The target is NAD(P)H dehydrogenase subunit J from Bacillota.

Target sequence: MPGSSIPSTVIDGLKDKFPAIEVSENLTITVPEAELLSFMRELRDNPDYDFNFLTNLTAVDYPDNFTVIYNLVSFKYGYTLMAKVNLGKDEPAVSSLTSLWGSADWQEREVYDLFGIIFTGRHNLTRILLEDGFAGYPLRKDFQWVGGRE

Starting binder sequence: DAFERIRRILKEMLSSDPSELPEKFRELREYAMENAAENGRISDEEFREIREFFREIIKKFRNSEVVRLVYETLRLIMKFFGFR

Predicted starting complex, target first:
Amino acid sequence: MPGSSIPSTVIDGLKDKFPAIEVSENLTITVPEAELLSFMRELRDNPDYDFNFLTNLTAVDYPDNFTVIYNLVSFKYGYTLMAKVNLGKDEPAVSSLTSLWGSADWQEREVYDLFGIIFTGRHNLTRILLEDGFAGYPLRKDFQWVGGRE
Amino acid sequence: DAFERIRRILKEMLSSDPSELPEKFRELREYAMENAAENGRISDEEFREIREFFREIIKKFRNSEVVRLVYETLRLIMKFFGFR
């Protein structure tokens, strides 16, 4: 159903502050990679928004890009928001949100582990499950298992 | 006794045919959800053991669908039991 549940006045205000964002019919907000951290900081820190909880951080491997998907909640206002960033597949990277929400830490490590997307500006971006020496990123569509068939 | 049930399911996965794994992962996820209200039941040591089992499962089956099932299950454990 809707990607976000927020009033149109909130959407309009965000577009005023971040004119490069795109809002879909289902109210999902696509944010340019370069503006992600400032956009997310505005959501957390502005008391009119007060998005105090990052509930989900995932990625999808599309034919032409990776997309990182973020779900946020404002408990104060009962808002939910879905945001997306599209990343080129050559050296995919995006700003870490660990400075804003603690729950980003392990979710970014999971996305890194599975897709090889780099989250910049944080410390200790390591795999959460696969061994450090594991070759590749097993949820990329071009991933192939080496040597195994049994 | 909660962790013993998890350990048993994980050990069974290591001896299972690949066709049985989706059901075993479903069992594990259902158990984790059933115990969500009992916050903090899995210690750091127990979580490390779960990760070691998941690594062994990935090594044994070498299959991206198995990896997806492992990470879906790990994500639920992380969310419900509050681990970093």

All structures and binding changes here are computed predictions for each mutant, not measurements.

What is the verdict on the binder mutations Lys59Met + Asn63Ser: tighter, looser or the same binding?

Result: About the same, as predicted. In helix 3, Met59 trades a salt bridge with target Glu131 for nonpolar contact with target Phe134, while loop residue 63 still only grazes target Trp145. The salt bridge seems replaceable. The starting binder remains the parent sequence, the best so far, on which each mutant is built.

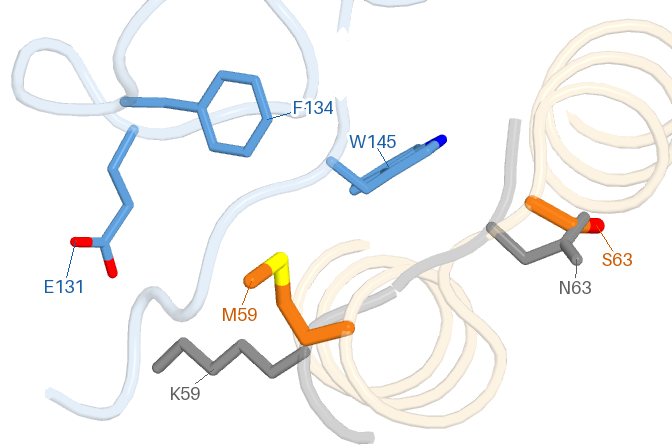
Lys59Met + Asn63Ser near target Glu131, Phe134 and Trp145, with old side chains gray, new ones orange and target residues blue. Here and below, any dashes link polar atoms that lie close in one sampled model; a bond that most other predictions lack is treated as absent in the text.

Is binding gained or reduced with Ile58Trp + Ser64Phe?

Result: Greatly reduced in the prediction, with no reliable placement of the binder. In the parent sequence, Ile58 rests against target Leu130 and Trp145, and Ser64, in helix 4, hydrogen-bonds to that tryptophan and the target's Pro138 backbone. Bulky rings may crowd this patch, though either could be responsible.

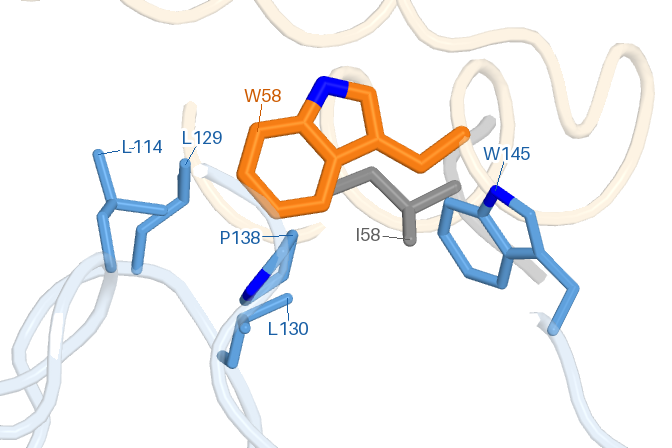
Ile58Trp with target Leu129, Leu130, Pro138 and Trp145.

Would Arg55Lys + Arg62Tyr make the binder better or worse at binding?

Result: Much worse, by prediction, and how the mutant sits is uncertain. The original arginines hydrogen-bond to the target backbone, Arg55 at Leu129 and Arg62 at Val146. The shorter lysine or the stiffer tyrosine may be unable to make those bonds.

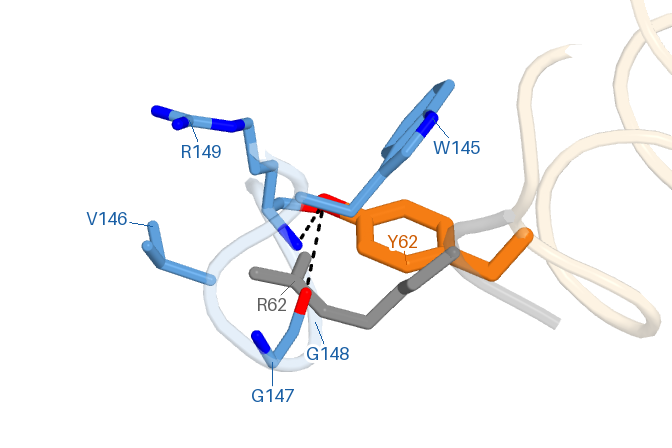
Arg62Tyr beside the target stretch from Trp145 to Arg149.

Is Arg55Gly + Ile58Val worth making?

Result: Probably not; binding is predicted to fall, and no dependable bound structure emerges. Glycine removes the side chain that lay along target Leu129 and tends to loosen a helix. Valine has less reach than isoleucine toward target Leu130 and Trp145.

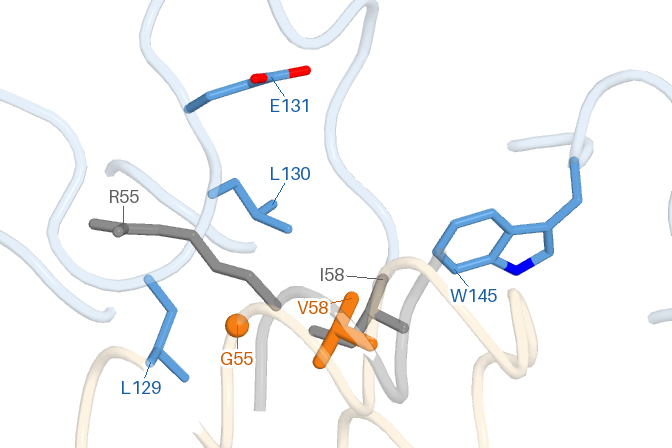
Arg55Gly + Ile58Val with target Leu129, Leu130, Glu131 and Trp145.

Tighter, looser or the same with Leu74Ile + Arg75Gly?

Result: Looser, as modelled. Neither new residue in helix 4 keeps a stable hold on the target. Leu74 had touched target Leu129. Arg75 had formed a salt bridge with target Glu110, leaned on Trp106 and hydrogen-bonded to Asn56, Gln107 and the Leu57 backbone. Losing that network is the likelier cause.

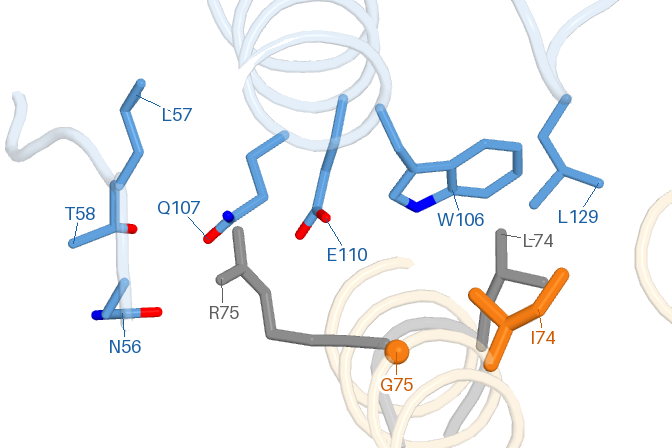
Leu74Ile + Arg75Gly with target Asn56, Leu57, Trp106, Gln107, Glu110 and Leu129.

Does Arg51Trp + Tyr71Pro gain or lose binding?

Result: A large loss is predicted, with no trustworthy binding arrangement. In the parent sequence, Arg51 of helix 3 hydrogen-bonds to the target's Ile128 backbone, and Tyr71 nestles among target Glu110, Asp113, Leu114 and Leu129. Proline removes that ring and probably distorts helix 4.

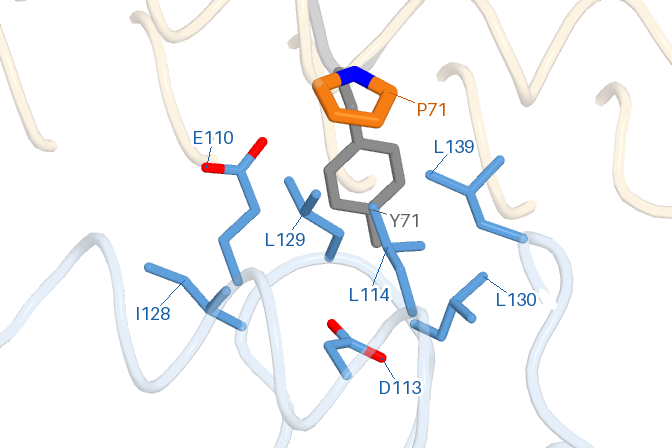
Tyr71Pro with target Glu110, Asp113, Leu114 and Leu129.

Would Arg62Lys + Arg75Lys be better or worse for binding?

Result: Better, by prediction, and this mutant becomes the parent sequence. Lys62 stays against target Trp145 but drops the bond to Val146. Lys75 gives up target Asn56 and Gln107 while keeping Glu110, Trp106 and the Leu57 backbone. Nearby, binder Tyr71 switches a hydrogen bond from target Asp113 to Thr58, and binder Val67 and Val70 gain nonpolar contacts. The slimmer lysines may let helix 4 settle more closely.

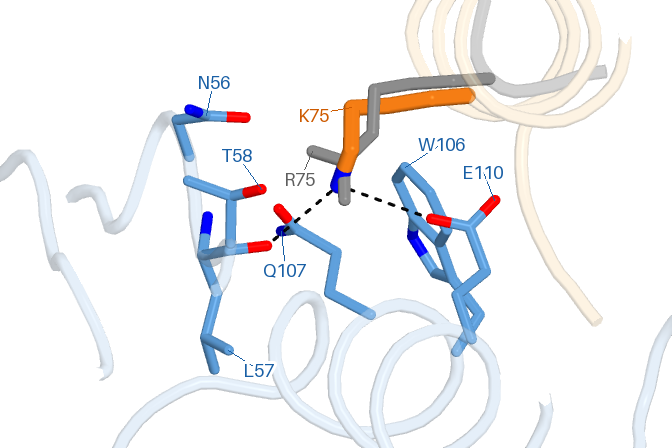
Arg75Lys with target Asn56, Leu57, Trp106, Gln107 and Glu110.

Is there anything to gain from Lys79Leu + Arg84Ala?

Result: Not for binding; little change is expected. Leu79 loses the lysine's contact with target Trp106 and its hydrogen bond to the target's Thr55 backbone, so these seem dispensable. The binder's last residue, 84, has no lasting target contact in either form.

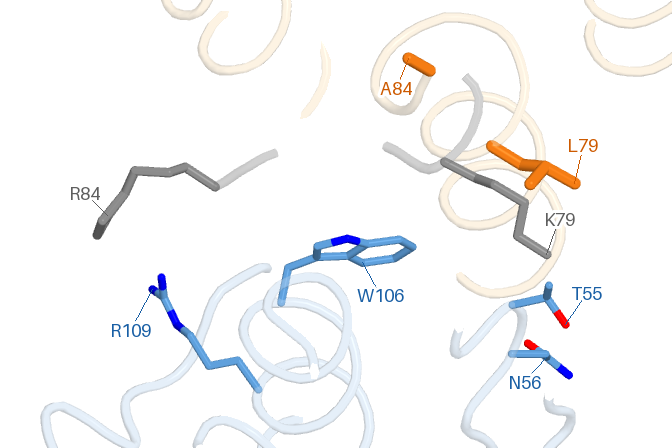
Lys79Leu + Arg84Ala with target Thr55, Asn56 and Trp106.

What is the verdict on Asn63Ser + Ser64Arg?

Result: Predicted to be tighter, so both mutations are carried forward. Arg64 gives up serine's hydrogen bonds to target Pro138 and Trp145 and stretches along Leu139 and Lys141. The backbone of binder Lys62 now bonds to Trp145. Ser63 makes only glancing contact and was part of an earlier neutral mutant, so arginine's reach is the likelier source of the gain.

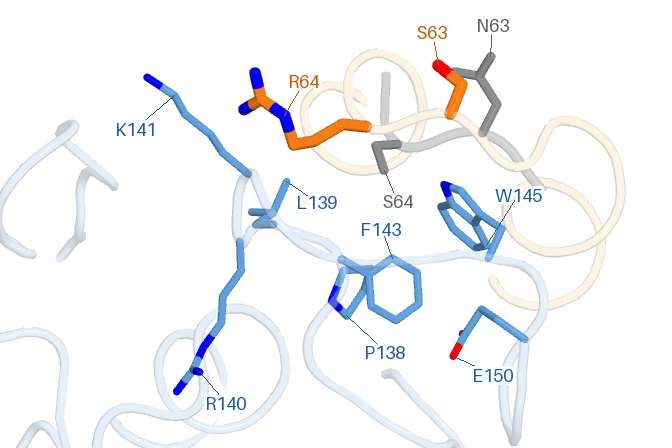
Asn63Ser + Ser64Arg with target Pro138, Leu139, Lys141 and Trp145.

Is binding gained or reduced with Arg26Glu + Arg51Tyr + Tyr71Ala?

Result: Reduced, as computed. Position 26, in helix 2, stays off the interface. Tyr51 exchanges a backbone hydrogen bond for contact with target Trp106, Ile128 and Leu129. Ala71 loses the bond to target Thr58 and hardly reaches Glu110 and Leu114, leaving a gap that plausibly outweighs the new contacts.

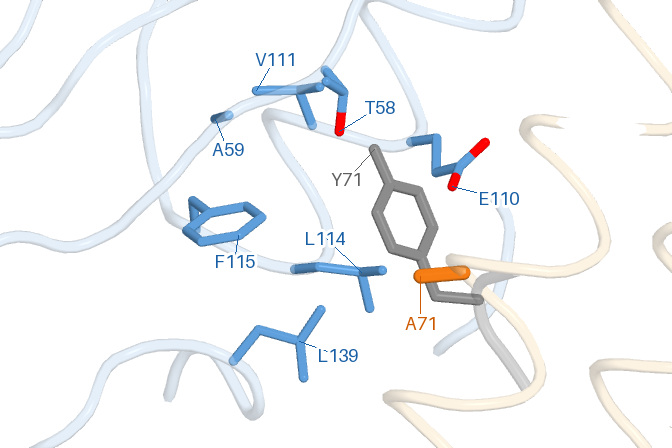
Tyr71Ala with target Thr58, Glu110, Leu114 and Leu139.

With Arg68Glu + Leu74His + Ile77Leu, would the binder hold the target better or worse?

Result: Much better, by prediction, giving a new parent sequence. His74 keeps leucine's contact with target Leu129, adds Ile128 and hydrogen-bonds to Glu110. A polar ring suits this spot, where an acid lies beside nonpolar side chains. Binder Arg55 also gains contacts with target Ile128 and Leu130. Glu68 only brushes target Leu139 and position 77 stays clear of the target, so His74 is the probable driver, though it is not tested alone.

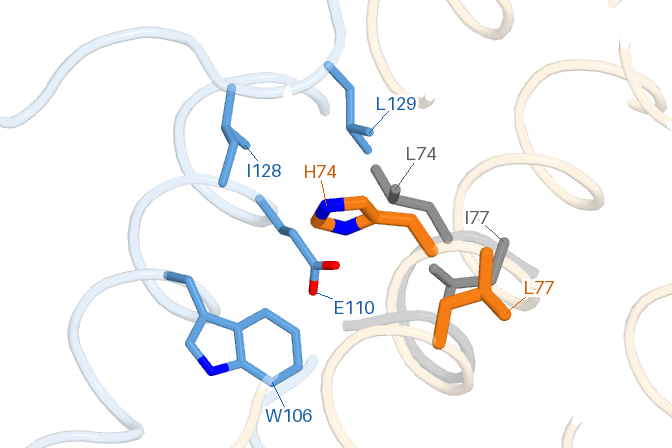
Leu74His + Ile77Leu with target Trp106, Glu110, Ile128 and Leu129.

Is Arg64Lys + His74Phe worth making?

Result: Probably not; weaker binding is predicted. Phe74 still meets target Ile128 and Leu129 but cannot hydrogen-bond to Glu110. Arg64 in the parent sequence now bonds to the target backbone at Leu139 and Arg140, and lysine keeps only the Arg140 bond. Either loss could matter.

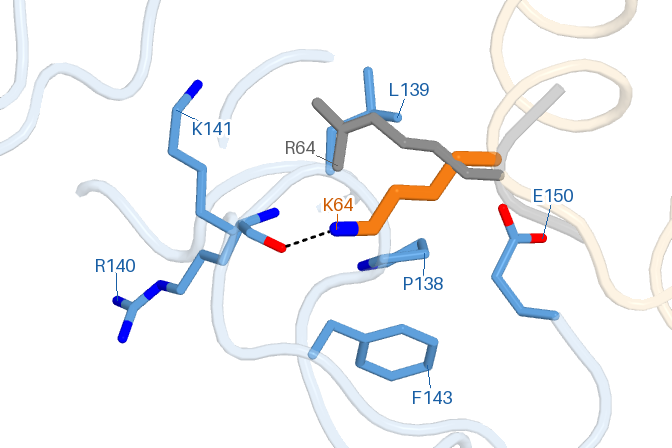
Arg64Lys with target Leu139, Arg140 and Glu150.

Tighter, looser or the same with Lys75Met + Met78Phe?

Result: Far looser, as modelled. Met75 touches target Thr58 and Trp106 but forfeits the Glu110 salt bridge and the Leu57 backbone bond. Phe78 lies against target Trp106, as methionine did. The missing charge is the clearer suspect, in line with the earlier glycine mutant, though the extra bulk at 78 may contribute.

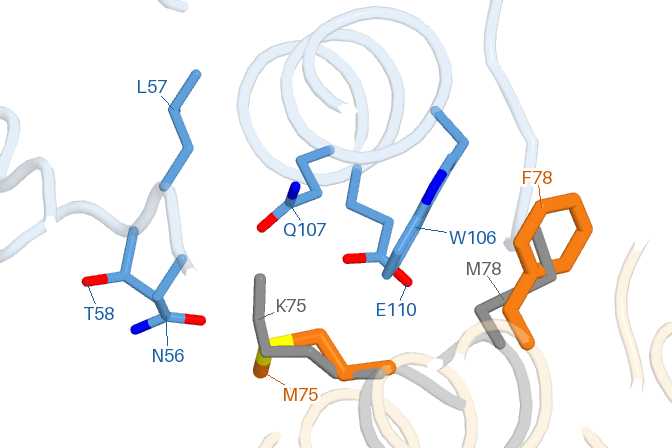
Lys75Met + Met78Phe with target Leu57, Thr58, Trp106 and Glu110.

Does Arg64Asp + Val67Ala + Lys79His gain or lose binding?

Result: A large loss is predicted. Asp64 bonds to target Trp145 in place of the Leu139 and Arg140 backbone. Ala67 keeps Trp145 but loses valine's contacts with target Leu114, Pro138 and Leu139. His79 retains target Thr55 and Trp106 and drops Asn56. The shortened side chains at 64 and 67 probably do the harm.

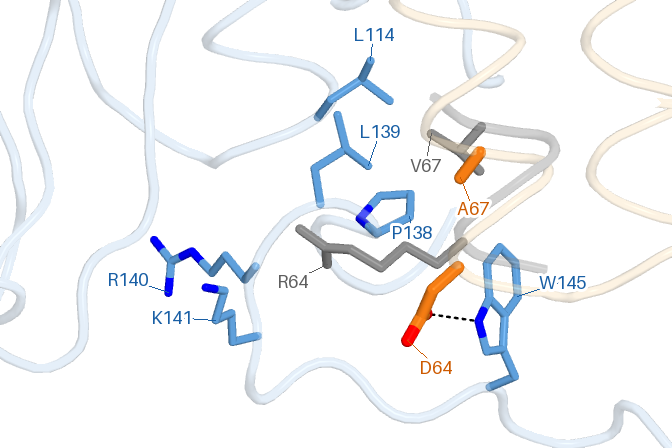
Arg64Asp + Val67Ala with target Leu114, Pro138, Leu139, Arg140 and Trp145.

Would Phe54Tyr + Lys62Arg leave the binder better or worse?

Result: Much worse, by prediction. Tyr54, in helix 3, presses on target Leu129, which phenylalanine only skimmed. Arg62 keeps target Trp145 but loses Gly148. Meanwhile binder His74 parts from target Glu110 and Ile128, an indirect change that may account for the drop.

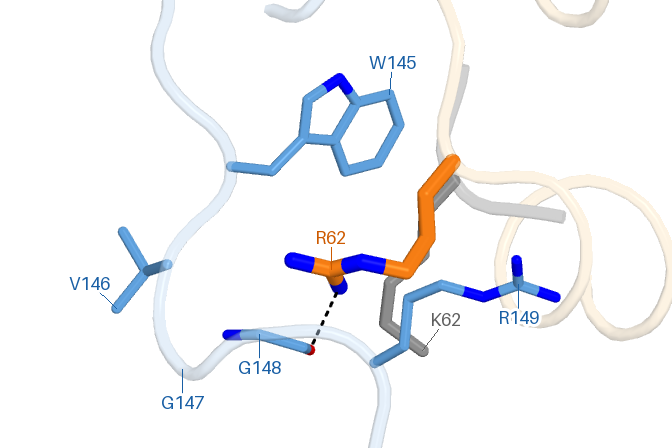
Lys62Arg beside the target stretch from Trp145 to Arg149.

Is there anything to gain from Lys62Gly + Lys79His?

Result: Not for binding; the prediction is about level. Gly62 retains only faint contact with target Trp145, and His79 keeps target Thr55 and Trp106 without Asn56. Neither lysine appears essential, which supports blaming positions 64 and 67 in the earlier His79 mutant.

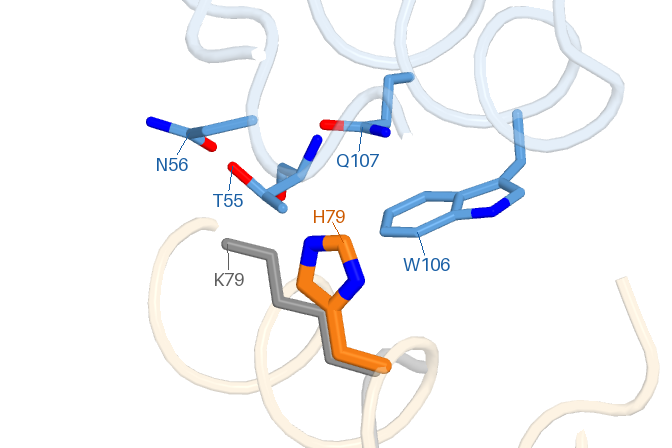
Lys79His with target Thr55, Asn56 and Trp106.

What is the verdict on Ser63Ala + Glu68Arg?

Result: Much the same predicted binding. Before and after, position 63 just brushes target Trp145 and position 68 target Leu139. Restoring arginine with no apparent cost suggests that Glu68 contributed little to the earlier large gain.

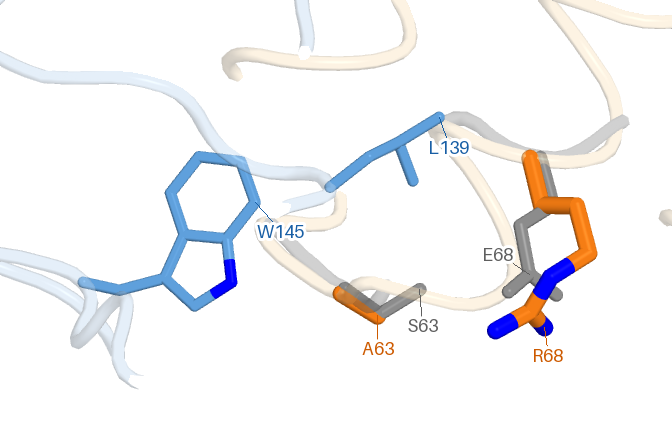
Ser63Ala + Glu68Arg with target Leu139 and Trp145.

Is binding gained or reduced with Phe54Tyr + His74Asn?

Result: Reduced, as computed. Tyr54 again meets target Leu129. Asn74 keeps the hydrogen bond to target Glu110 but lacks the ring's close fit against Glu110 and Ile128. That fit may matter, but Tyr54 appears in both this and an earlier weakened mutant, so the cause remains open.

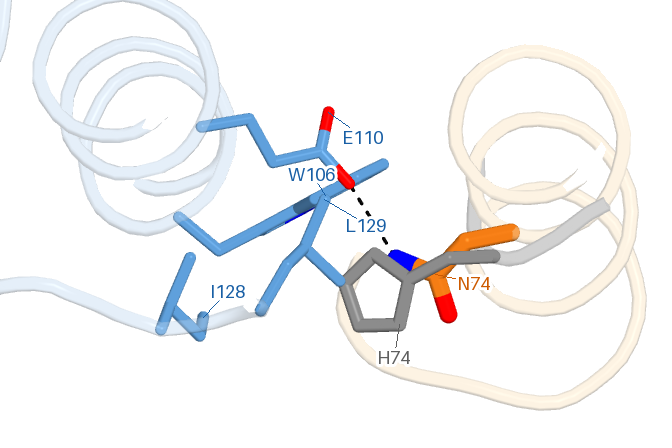
His74Asn with target Trp106, Glu110, Ile128 and Leu129.

The best design overall carries Arg62Lys + Asn63Ser + Ser64Arg + Arg68Glu + Leu74His + Arg75Lys + Ile77Leu. It is predicted to bind far better than the starting binder, with a confidently modelled interface.

Final binder sequence: DAFERIRRILKEMLSSDPSELPEKFRELREYAMENAAENGRISDEEFREIREFFREIIKKFKSREVVELVYETHKLLMKFFGFR

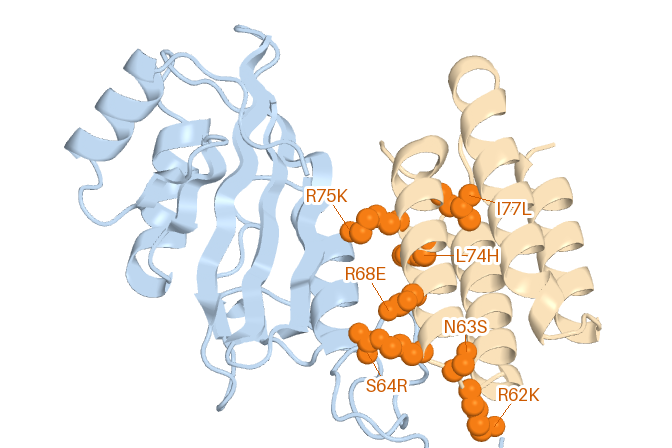
The whole final complex, with the target pale blue, the binder pale orange and side chains that differ from the start as orange spheres.

What does this target want from a binder? The predictions favor a helix 4 that surrounds target Glu110 with a positive side chain at 75, a hydrogen-bonding ring such as histidine at 74, and tyrosine at 71. They favor medium-sized nonpolar residues, Ile58 and Val67, against the target patch of Leu114, Leu130, Pro138, Leu139 and Trp145, and Met78 against target Trp106. Arginines at binder positions 55 and 64 suit the target's exposed loop backbone at Ile128 and Leu129, and at Leu139 and Arg140.

Binder positions 59, 63, 68, 79 and 84 look tolerant, and 62 accepts lysine or glycine. The predictions argue against removing the charge at 75, shrinking 55, 67 or 71, putting an acid at 64, or placing bulky rings at 58 and 64 or tyrosine at 54. Since the mutations all come in combinations, each of these preferences is an inference.